# Shaping a minibinder against 6-carboxy-5,6,7,8-tetrahydropterin synthase

Our target was this enzyme from Verrucomicrobiota, or possibly one domain of it: MRMNFSAAHRLHVRSFSEEKNAALFGRCNNSRGHGHLYVTEATMGGTYDERTGILYDFKALRDAMGESLRPWRDRHLDLETDDFRETPSTGENIVRALWPKIDNRLNHQLVRLRLWETPNNRFTLRRT

We started from a 92-residue minibinder: GFTLEVRMNLNELLSDQPGDRDRDASAIARALQSTLEEVKDRHGLDIPINVGYEPSEDDPDSREVFLEAESDDEEDMDLVAEAFRAAFASLQ

Co-folded model of the target and the binder:
């Protein structure tokens, strides 16, 4: 299932010098922030209902994704969320922070989470 | 544990000729792999990584380069992911 959200962020590691931050994060280190339209995709494992031929938990997945993303929607991730106060809002860290929020609502049935930061940049987390 | 995948589209870096696209994508993937192995050595990291390329799911004429990393260590995983993004950005 795919769900998008808009947010702003600034990539910055507080223990790094300004020069190291600029070298690592480039345009995403802008002190006023940088906006994206993120696309998320979640895939859950689960029981296949042989009577209907569909996954019974489709509504549960939609609701889990929507509730997990609600605090981030139209926010500055680093300034307006607790998740990114001490952790850079990189695509990898966004998908890592989002995983337990969704998975806890799905009784640990989440198997794959993907994030597009741009159409050309994708981050995928999978359970091993 | 977890496997992280980071995937970047190569379309603006590749030749228009199909045979050249695979050669160029392979060369880019090998260069990125070598850069990440240097980062691992410099930081004493012992995490499995794989850098490769493949056709895009949405467009078989497109190529994507990818990093796969497996670790329970968030700092090691983050460092490798950021190194991959930085190395890719330097190609543009």
């Amino acid at each position: 299932m795919r769900m998008n959200f808009s947010a702003a962020h600034r990539l910055h590691v507080r223990s790094f010098s300004e020069e190291k931050n600029a070298a690592l994060f480039g345009r995403c280190n802008n002190s006023r922030g940088h906006g994206h339209l993120y696309v998320t995709e979640a895939t859950m494992g689960g029981t296949y209902d042989e009577r209907t031929g569909i996954l019974y938990d489709f509504k549960a997945l939609r609701d889990a994704m929507g509730e997990s993303l609600r605090p981030w929607r139209d926010r500055h991730l680093d300034l307006e969320t607790d998740d990114f106060r001490e952790t850079p809002s990189t695509g990898e860290n966004i998908v890592r922070a989002l995983w337990p929020k969704i998975d806890n609502r799905l009784n640990h049935q989440l198997v794959r989470l993907r994030l597009w930061e741009t159409p050309n940049n994708r981050f995928t987390l999978r359970r091993t | 544990g977890f496997t992280l995948e980071v995937r970047m589209n190569l379309n603006e870096l590749l030749s228009d000729q199909p045979g050249d696209r695979d050669r160029d994508a392979s060369a880019i993937a090998r260069a990125l792999q070598s850069t990440l192995e240097e980062v691992k050595d410099r930081h004493g990291l012992d995490i499995p990584i794989n850098v490769g390329y493949e056709p895009s799911e949405d467009d078989p004429d497109s190529r994507e380069v990818f990093l796969e990393a497996e670790s329970d260590d968030e700092e090691d995983m983050d460092l490798v992911a950021e190194a991959f993004r930085a190395a890719f950005a330097s190609l543009q």

The site lay toward the target's C-terminus, where a strand running from N121 to R127 sat beside a helix carrying E92, R96 and W99. Every structure and effect you will meet was computed by a predictive model, not measured. The starting binder had no reliable placement on the target, and it served as our first template, meaning the best design so far, on which each mutant was built.

## 1. E75D

With E75D, the ranking stayed about level. The mutation shortened an acidic side chain in the binder's second helix, but neither version docked convincingly, so there were no contacts to interpret. We kept the template.

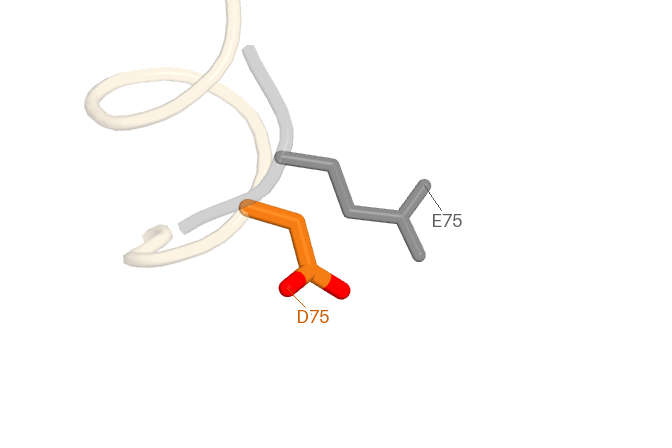
E75D, with no target residue near enough to draw; close-ups show old side chains in gray, new ones in orange and target residues in blue. These views use one predicted model apiece and draw its polar contacts as dashes; some don't hold up in repeat predictions, and the text doesn't count them.

## 2. T3I

T3I ranked higher and became the template. The binder now had a defined pose, with I3, in its first strand, hydrogen-bonding backbone to backbone with target R126 and resting against R126 and T128. Threonine could make the same backbone bond, so the advantage probably came from isoleucine's larger nonpolar surface.

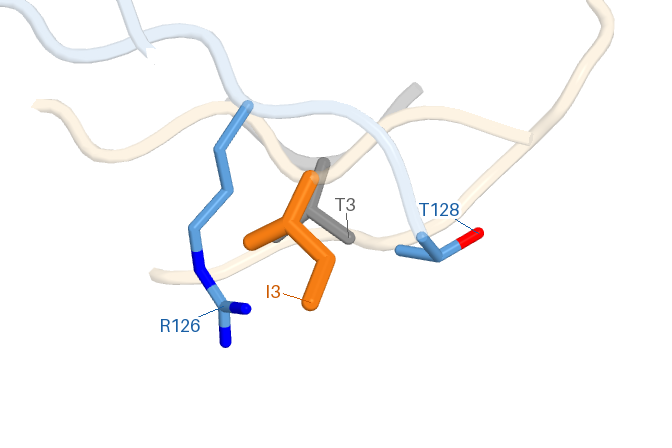
T3I beside target R126 and T128.

## 3. F2L+R7H

Next came F2L+R7H, which the model found far more likely to bind, and we carried both forward. In the first strand, L2 lay against target W99, L125 and R127, as F2 had. R7 had held a positive charge near target R122; H7 kept the backbone pairing and packing and added a hydrogen bond. Relief of repulsion was a plausible cause, although neither mutation was tested alone.

Meanwhile, binder E5 moved its salt bridge from target R122 to R126, and binder E57 formed one with target R114.

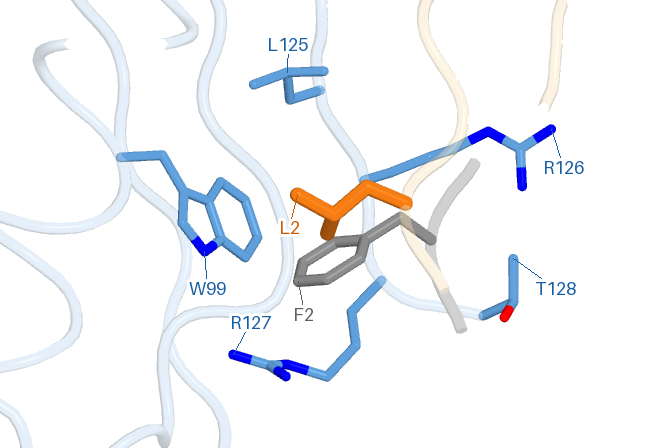
F2L among target W99, L125, R126, R127 and T128.

## 4. E57Y+E70L

E57Y+E70L ranked far lower. In a binder loop, E57 had paired with target R114, whereas the uncharged tyrosine only grazed target R2 and R122. E70, in the third strand, had just brushed target T128, and leucine made no lasting contact. The broken salt bridge seemed the likelier cost, and a new one between binder E54 and target R122 did not rescue the mutant.

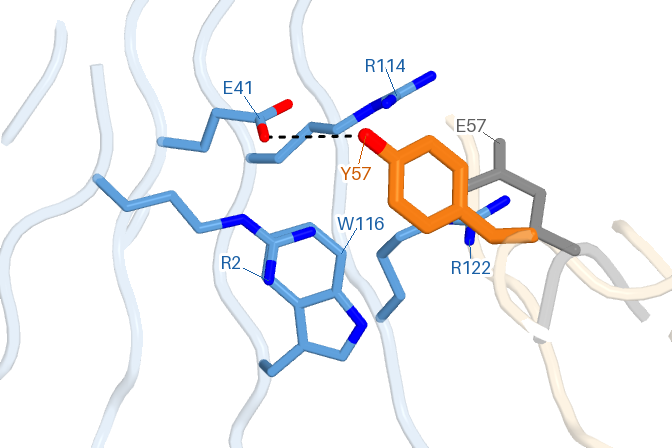
E57Y with target R2, E41, R114, W116 and R122.

## 5. E57N+A81P

By the model, E57N+A81P was much less likely to bind. Asparagine, polar but neutral, lost the bridge to target R114 and scarcely reached R122. P81 still leaned on target E92, as alanine had, but proline lacks the backbone NH that a helix needs. The loss of binder E74's packing on target R96 fitted a disturbed second helix. Either mutation could have been responsible.

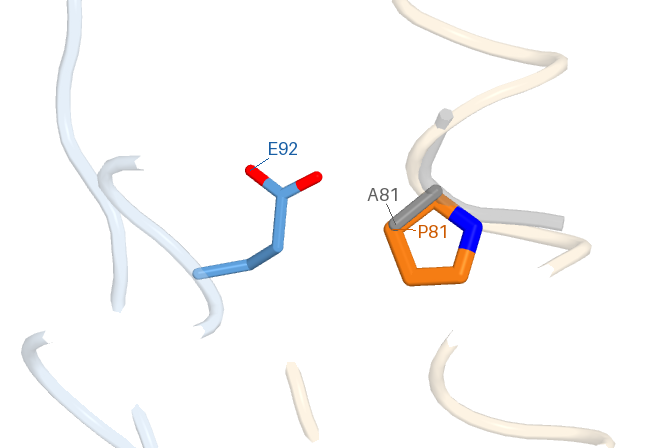
A81P next to target E92.

## 6. E57L+A81D

For E57L+A81D the ranking fell steeply, and the model could no longer place the binder reliably. Leucine could not supply the charge that had paired with target R114, while aspartate put an acid where A81 had touched the target's acidic E92. Both were plausible liabilities, but without a pose we could not tell them apart.

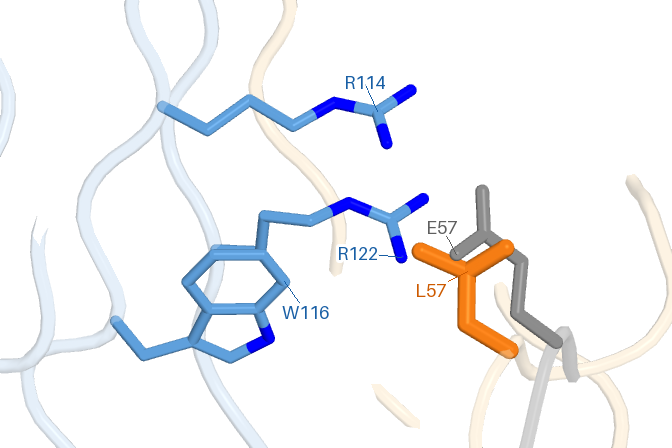
E57L with target R114, W116 and R122.

## 7. I47V+D78V

I47V+D78V ranked higher, giving us a new template. Binder position 47, in a loop, had no persistent target contact either way. In the second helix, D78 had formed a salt bridge with target R96, and V78 instead packed against target E92. So a design could give up a salt bridge and still gain. Perhaps valine suited the neighborhood of that acid better, though I47V may have contributed indirectly.

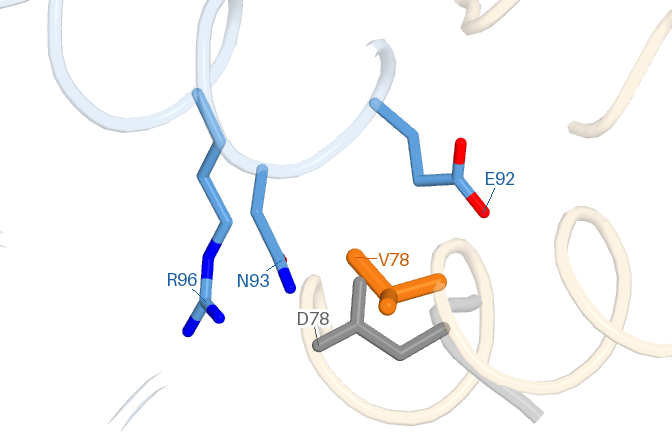
D78V facing target E92, N93 and R96.

## 8. E64K+E82R

The model judged E64K+E82R far less likely to bind. E64, in the binder's third strand, had bridged to target R122; lysine reversed the charge and lost contact. In the second helix, E82 had sat near the like-charged target E92, with a hydrogen bond involving backbone, yet arginine hardly touched that residue. Binder E57 also lost its bridge to target R114. Weaker pairing with the target's arginines probably mattered.

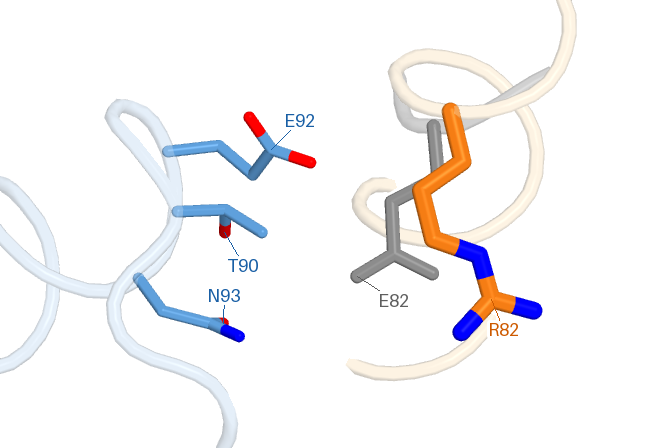
E82R near target T90, E92 and N93.

## 9. R85P+A86R

R85P+A86R dropped far down the ranking. From the second helix, R85 had formed salt bridges with target E92 and E117 and lain against F123; proline merely skimmed T90 and E92. A86 had grazed target L24, and arginine there found no stable partner.

The interface also shifted, with binder E74 and V78 losing their packing on the target helix. Removing the charge at 85 while inserting a helix breaker could explain this, though A86R might have shared the blame.

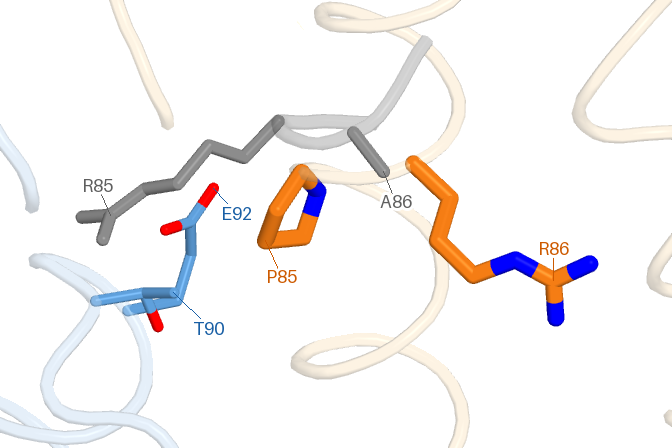
R85P+A86R near target T90 and E92, with the old binder laid onto the new pose.

## 10. L2K+E70N

L2K+E70N was about as likely to bind, by the model, so the template stayed. Like leucine, K2 lay against target W99 and L125, although it traded R127 for R126. Lysine's long hydrocarbon stem presumably stood in for leucine. N70 gave up only a glancing contact with target T128.

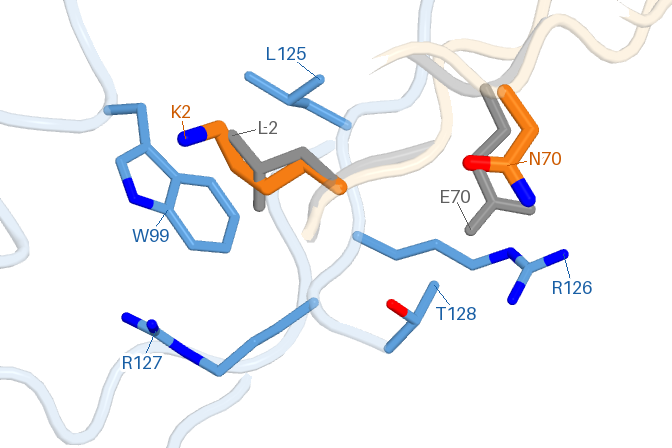
L2K+E70N, with target W99, L125, R126, R127 and T128.

## 11. L4R+V6T

L4R+V6T ranked much lower and had no dependable pose. On the binder's first strand, L4 had packed against target E92 and L125, and V6 against target F123. One mutation added charge and the other a hydroxyl, which suggested that this face of the strand needed to stay nonpolar.

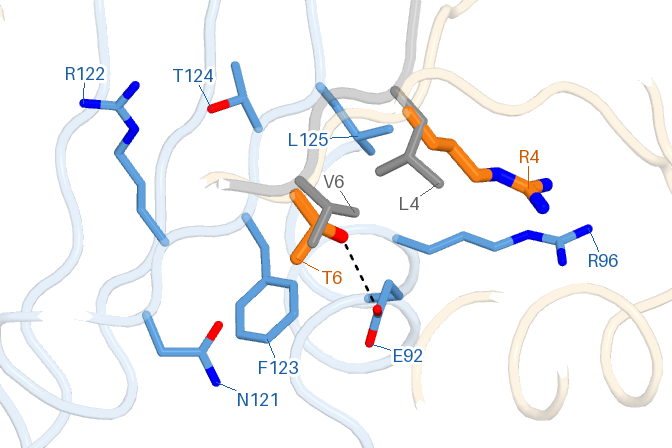
L4R+V6T beside target E92, R96 and the strand from N121 to L125.

## 12. E74M+E75D

The model rated E74M+E75D more likely to bind, and it took over as template. In the second helix, E74 had both packed against target R96 and formed a salt bridge with it. M74 kept the packing and reached target L125 too, while D75 took up the bridge, where E75 had made no regular contact.

The pair apparently added nonpolar contact while preserving charge pairing, even though binder R85 lost its bridge to target E117. E75D alone had made little difference earlier, but in a binder without a pose, so we could not divide the credit.

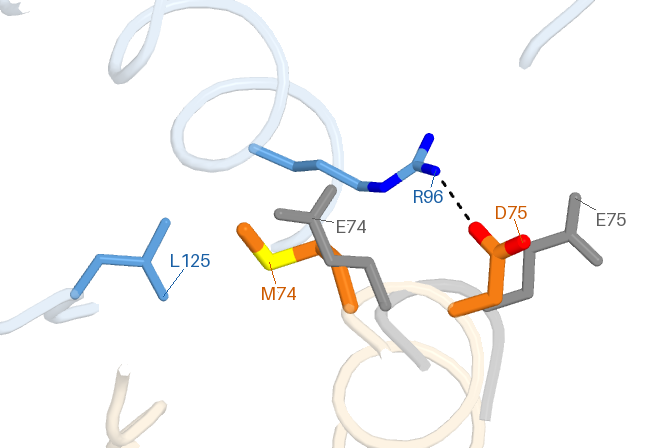
E74M+E75D with target R96 and L125.

## 13. D58E+E82R

D58E+E82R left the ranking essentially unchanged, and neither mutation was kept. Binder loop position 58 had no sustained target contact before or after. R82 escaped E82's like-charge encounter with target E92, but gave up the packing and formed no salt bridge. Because E82R was tolerated here, suspicion for mutant 8 fell mainly on E64K, although the templates differed.

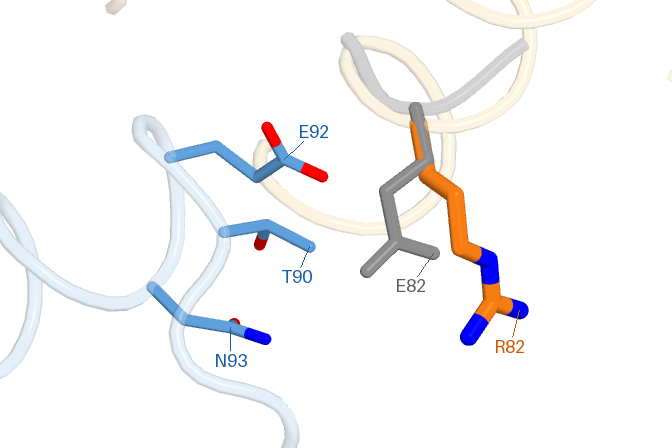
E82R alongside target T90, E92 and N93.

## 14. D58E+A81G

D58E+A81G also ranked about level with the template, which we retained. Position 58 again stayed clear of the target. Without alanine's methyl group, G81 only brushed target E92, but binder R85 now packed against that residue and E82 gained a hydrogen bond to it involving backbone. These neighbors may have compensated.

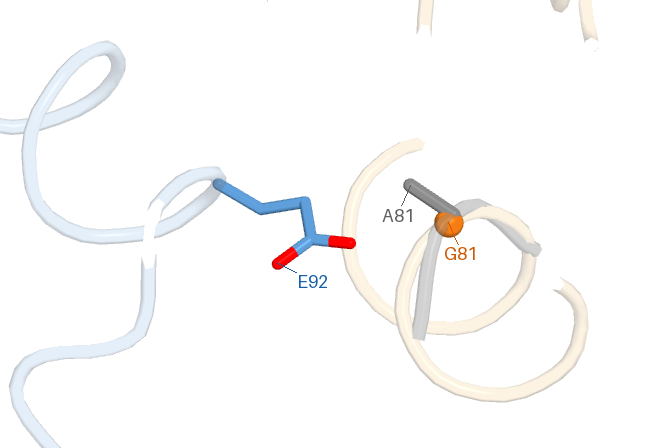
A81G beside target E92.

## 15. H7E

H7E made binding less likely, according to the model. Glutamate kept the backbone pairing and packing with target R122 and replaced histidine's hydrogen bond with a salt bridge, which sounds attractive. However, binder E64 lost its own bridge to R122, E57 lost target R114, and E5 came off target T124. The new acid may have competed for an arginine that already had a partner.

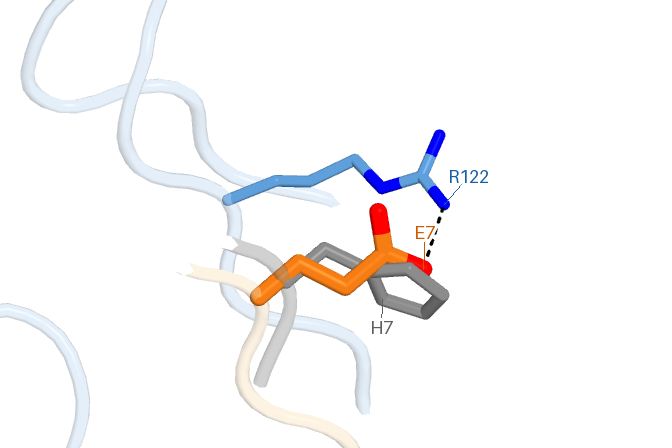
H7E against target R122.

## 16. L4G+H7F

L4G+H7F ranked far below the template. L4 had rested on target L125, whereas glycine made only fleeting contact with F123, T124 and L125. F7 retained the backbone pairing and packing with target R122 but could not offer histidine's side-chain hydrogen bond. Binder E5's packing and E57's salt bridge disappeared too. Both mutations plausibly loosened the strand, glycine also by making it more flexible.

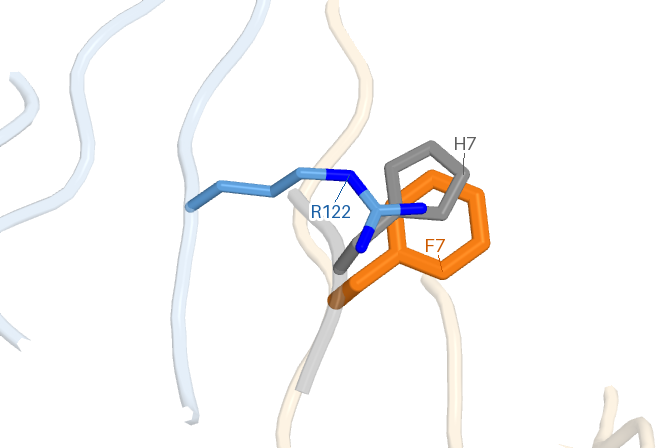
H7F next to target R122.

## 17. L2Y+V78S

L2Y+V78S was less likely to bind, by the model. Y2 still met target W99 and L125 but lost R127. S78 hydrogen-bonded to target R96, giving up valine's packing on E92 and R96. Binder L4 also left target L125, and E57 lost its bridge to target R114. The new hydrogen bond apparently could not offset looser packing, though either mutation might have driven the decline.

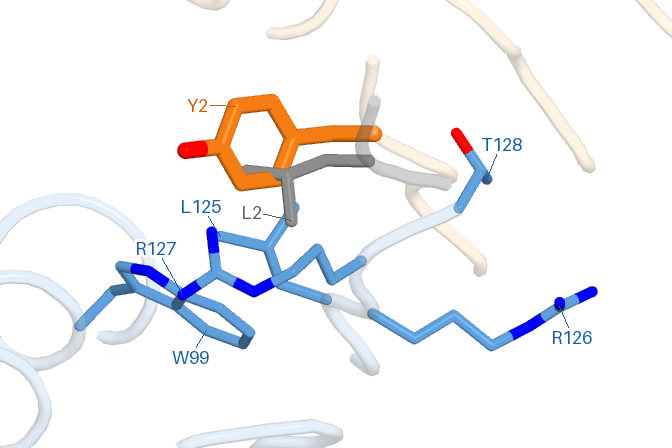
L2Y among target W99, L125, R126, R127 and T128.

## 18. S56N+A81G

With S56N+A81G, the ranking hardly moved, and the template stood. Neither serine nor asparagine at binder loop position 56 held a target contact. G81 again drew back from target E92; binder E82 lost its packing there while R85 gained some. Alanine's small contact once more looked dispensable.

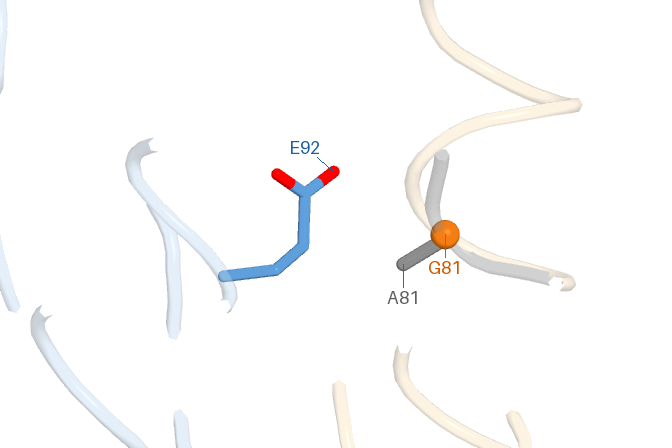
A81G with target E92.

## What the predictions favor

The best design was mutant 12, which carried F2L+T3I+R7H+I47V+E74M+E75D+D78V. It ranked far higher than the start and had a confidently predicted interface.

Its sequence was: GLILEVHMNLNELLSDQPGDRDRDASAIARALQSTLEEVKDRHGLDVPINVGYEPSEDDPDSREVFLEAESDDMDDMVLVAEAFRAAFASLQ

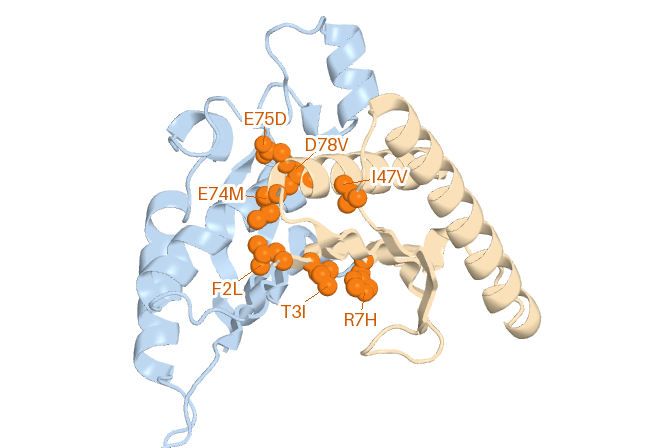
The final complex, with the target pale blue, the binder pale orange and side chains that differ from the start as orange spheres.

So what did this target want? The predictions favored a binder strand pairing with its own, through backbone hydrogen bonds from binder positions 1, 3, 5, 7 and 9 to target T128, R126, T124, R122 and N120. Isoleucine beat threonine at 3, and nonpolar L4, V6 and M8 covered target L125 and F123. Position 2 accepted leucine or lysine against target W99. At 7, the best designs had histidine, which could hydrogen-bond without needing a charge.

Around that strand, the model favored acids at binder positions 5 and 68 for target R126, at 57 for R114, and at 64 for R122. On the binder's second helix, it favored nonpolar M74 and V78 against the target helix, D75 pairing with target R96, and R85 pairing with target E92. Binder positions 56, 58 and 82 seemed permissive, and 81 accepted alanine or glycine.

The changes to avoid, by these predictions, were removing the acids at 57 or 64, adding one at 7, making 4 and 6 polar, stripping the side chain from 4, and putting proline in the second helix. Most of those warnings came from paired mutations, so they remained inferences about individual positions.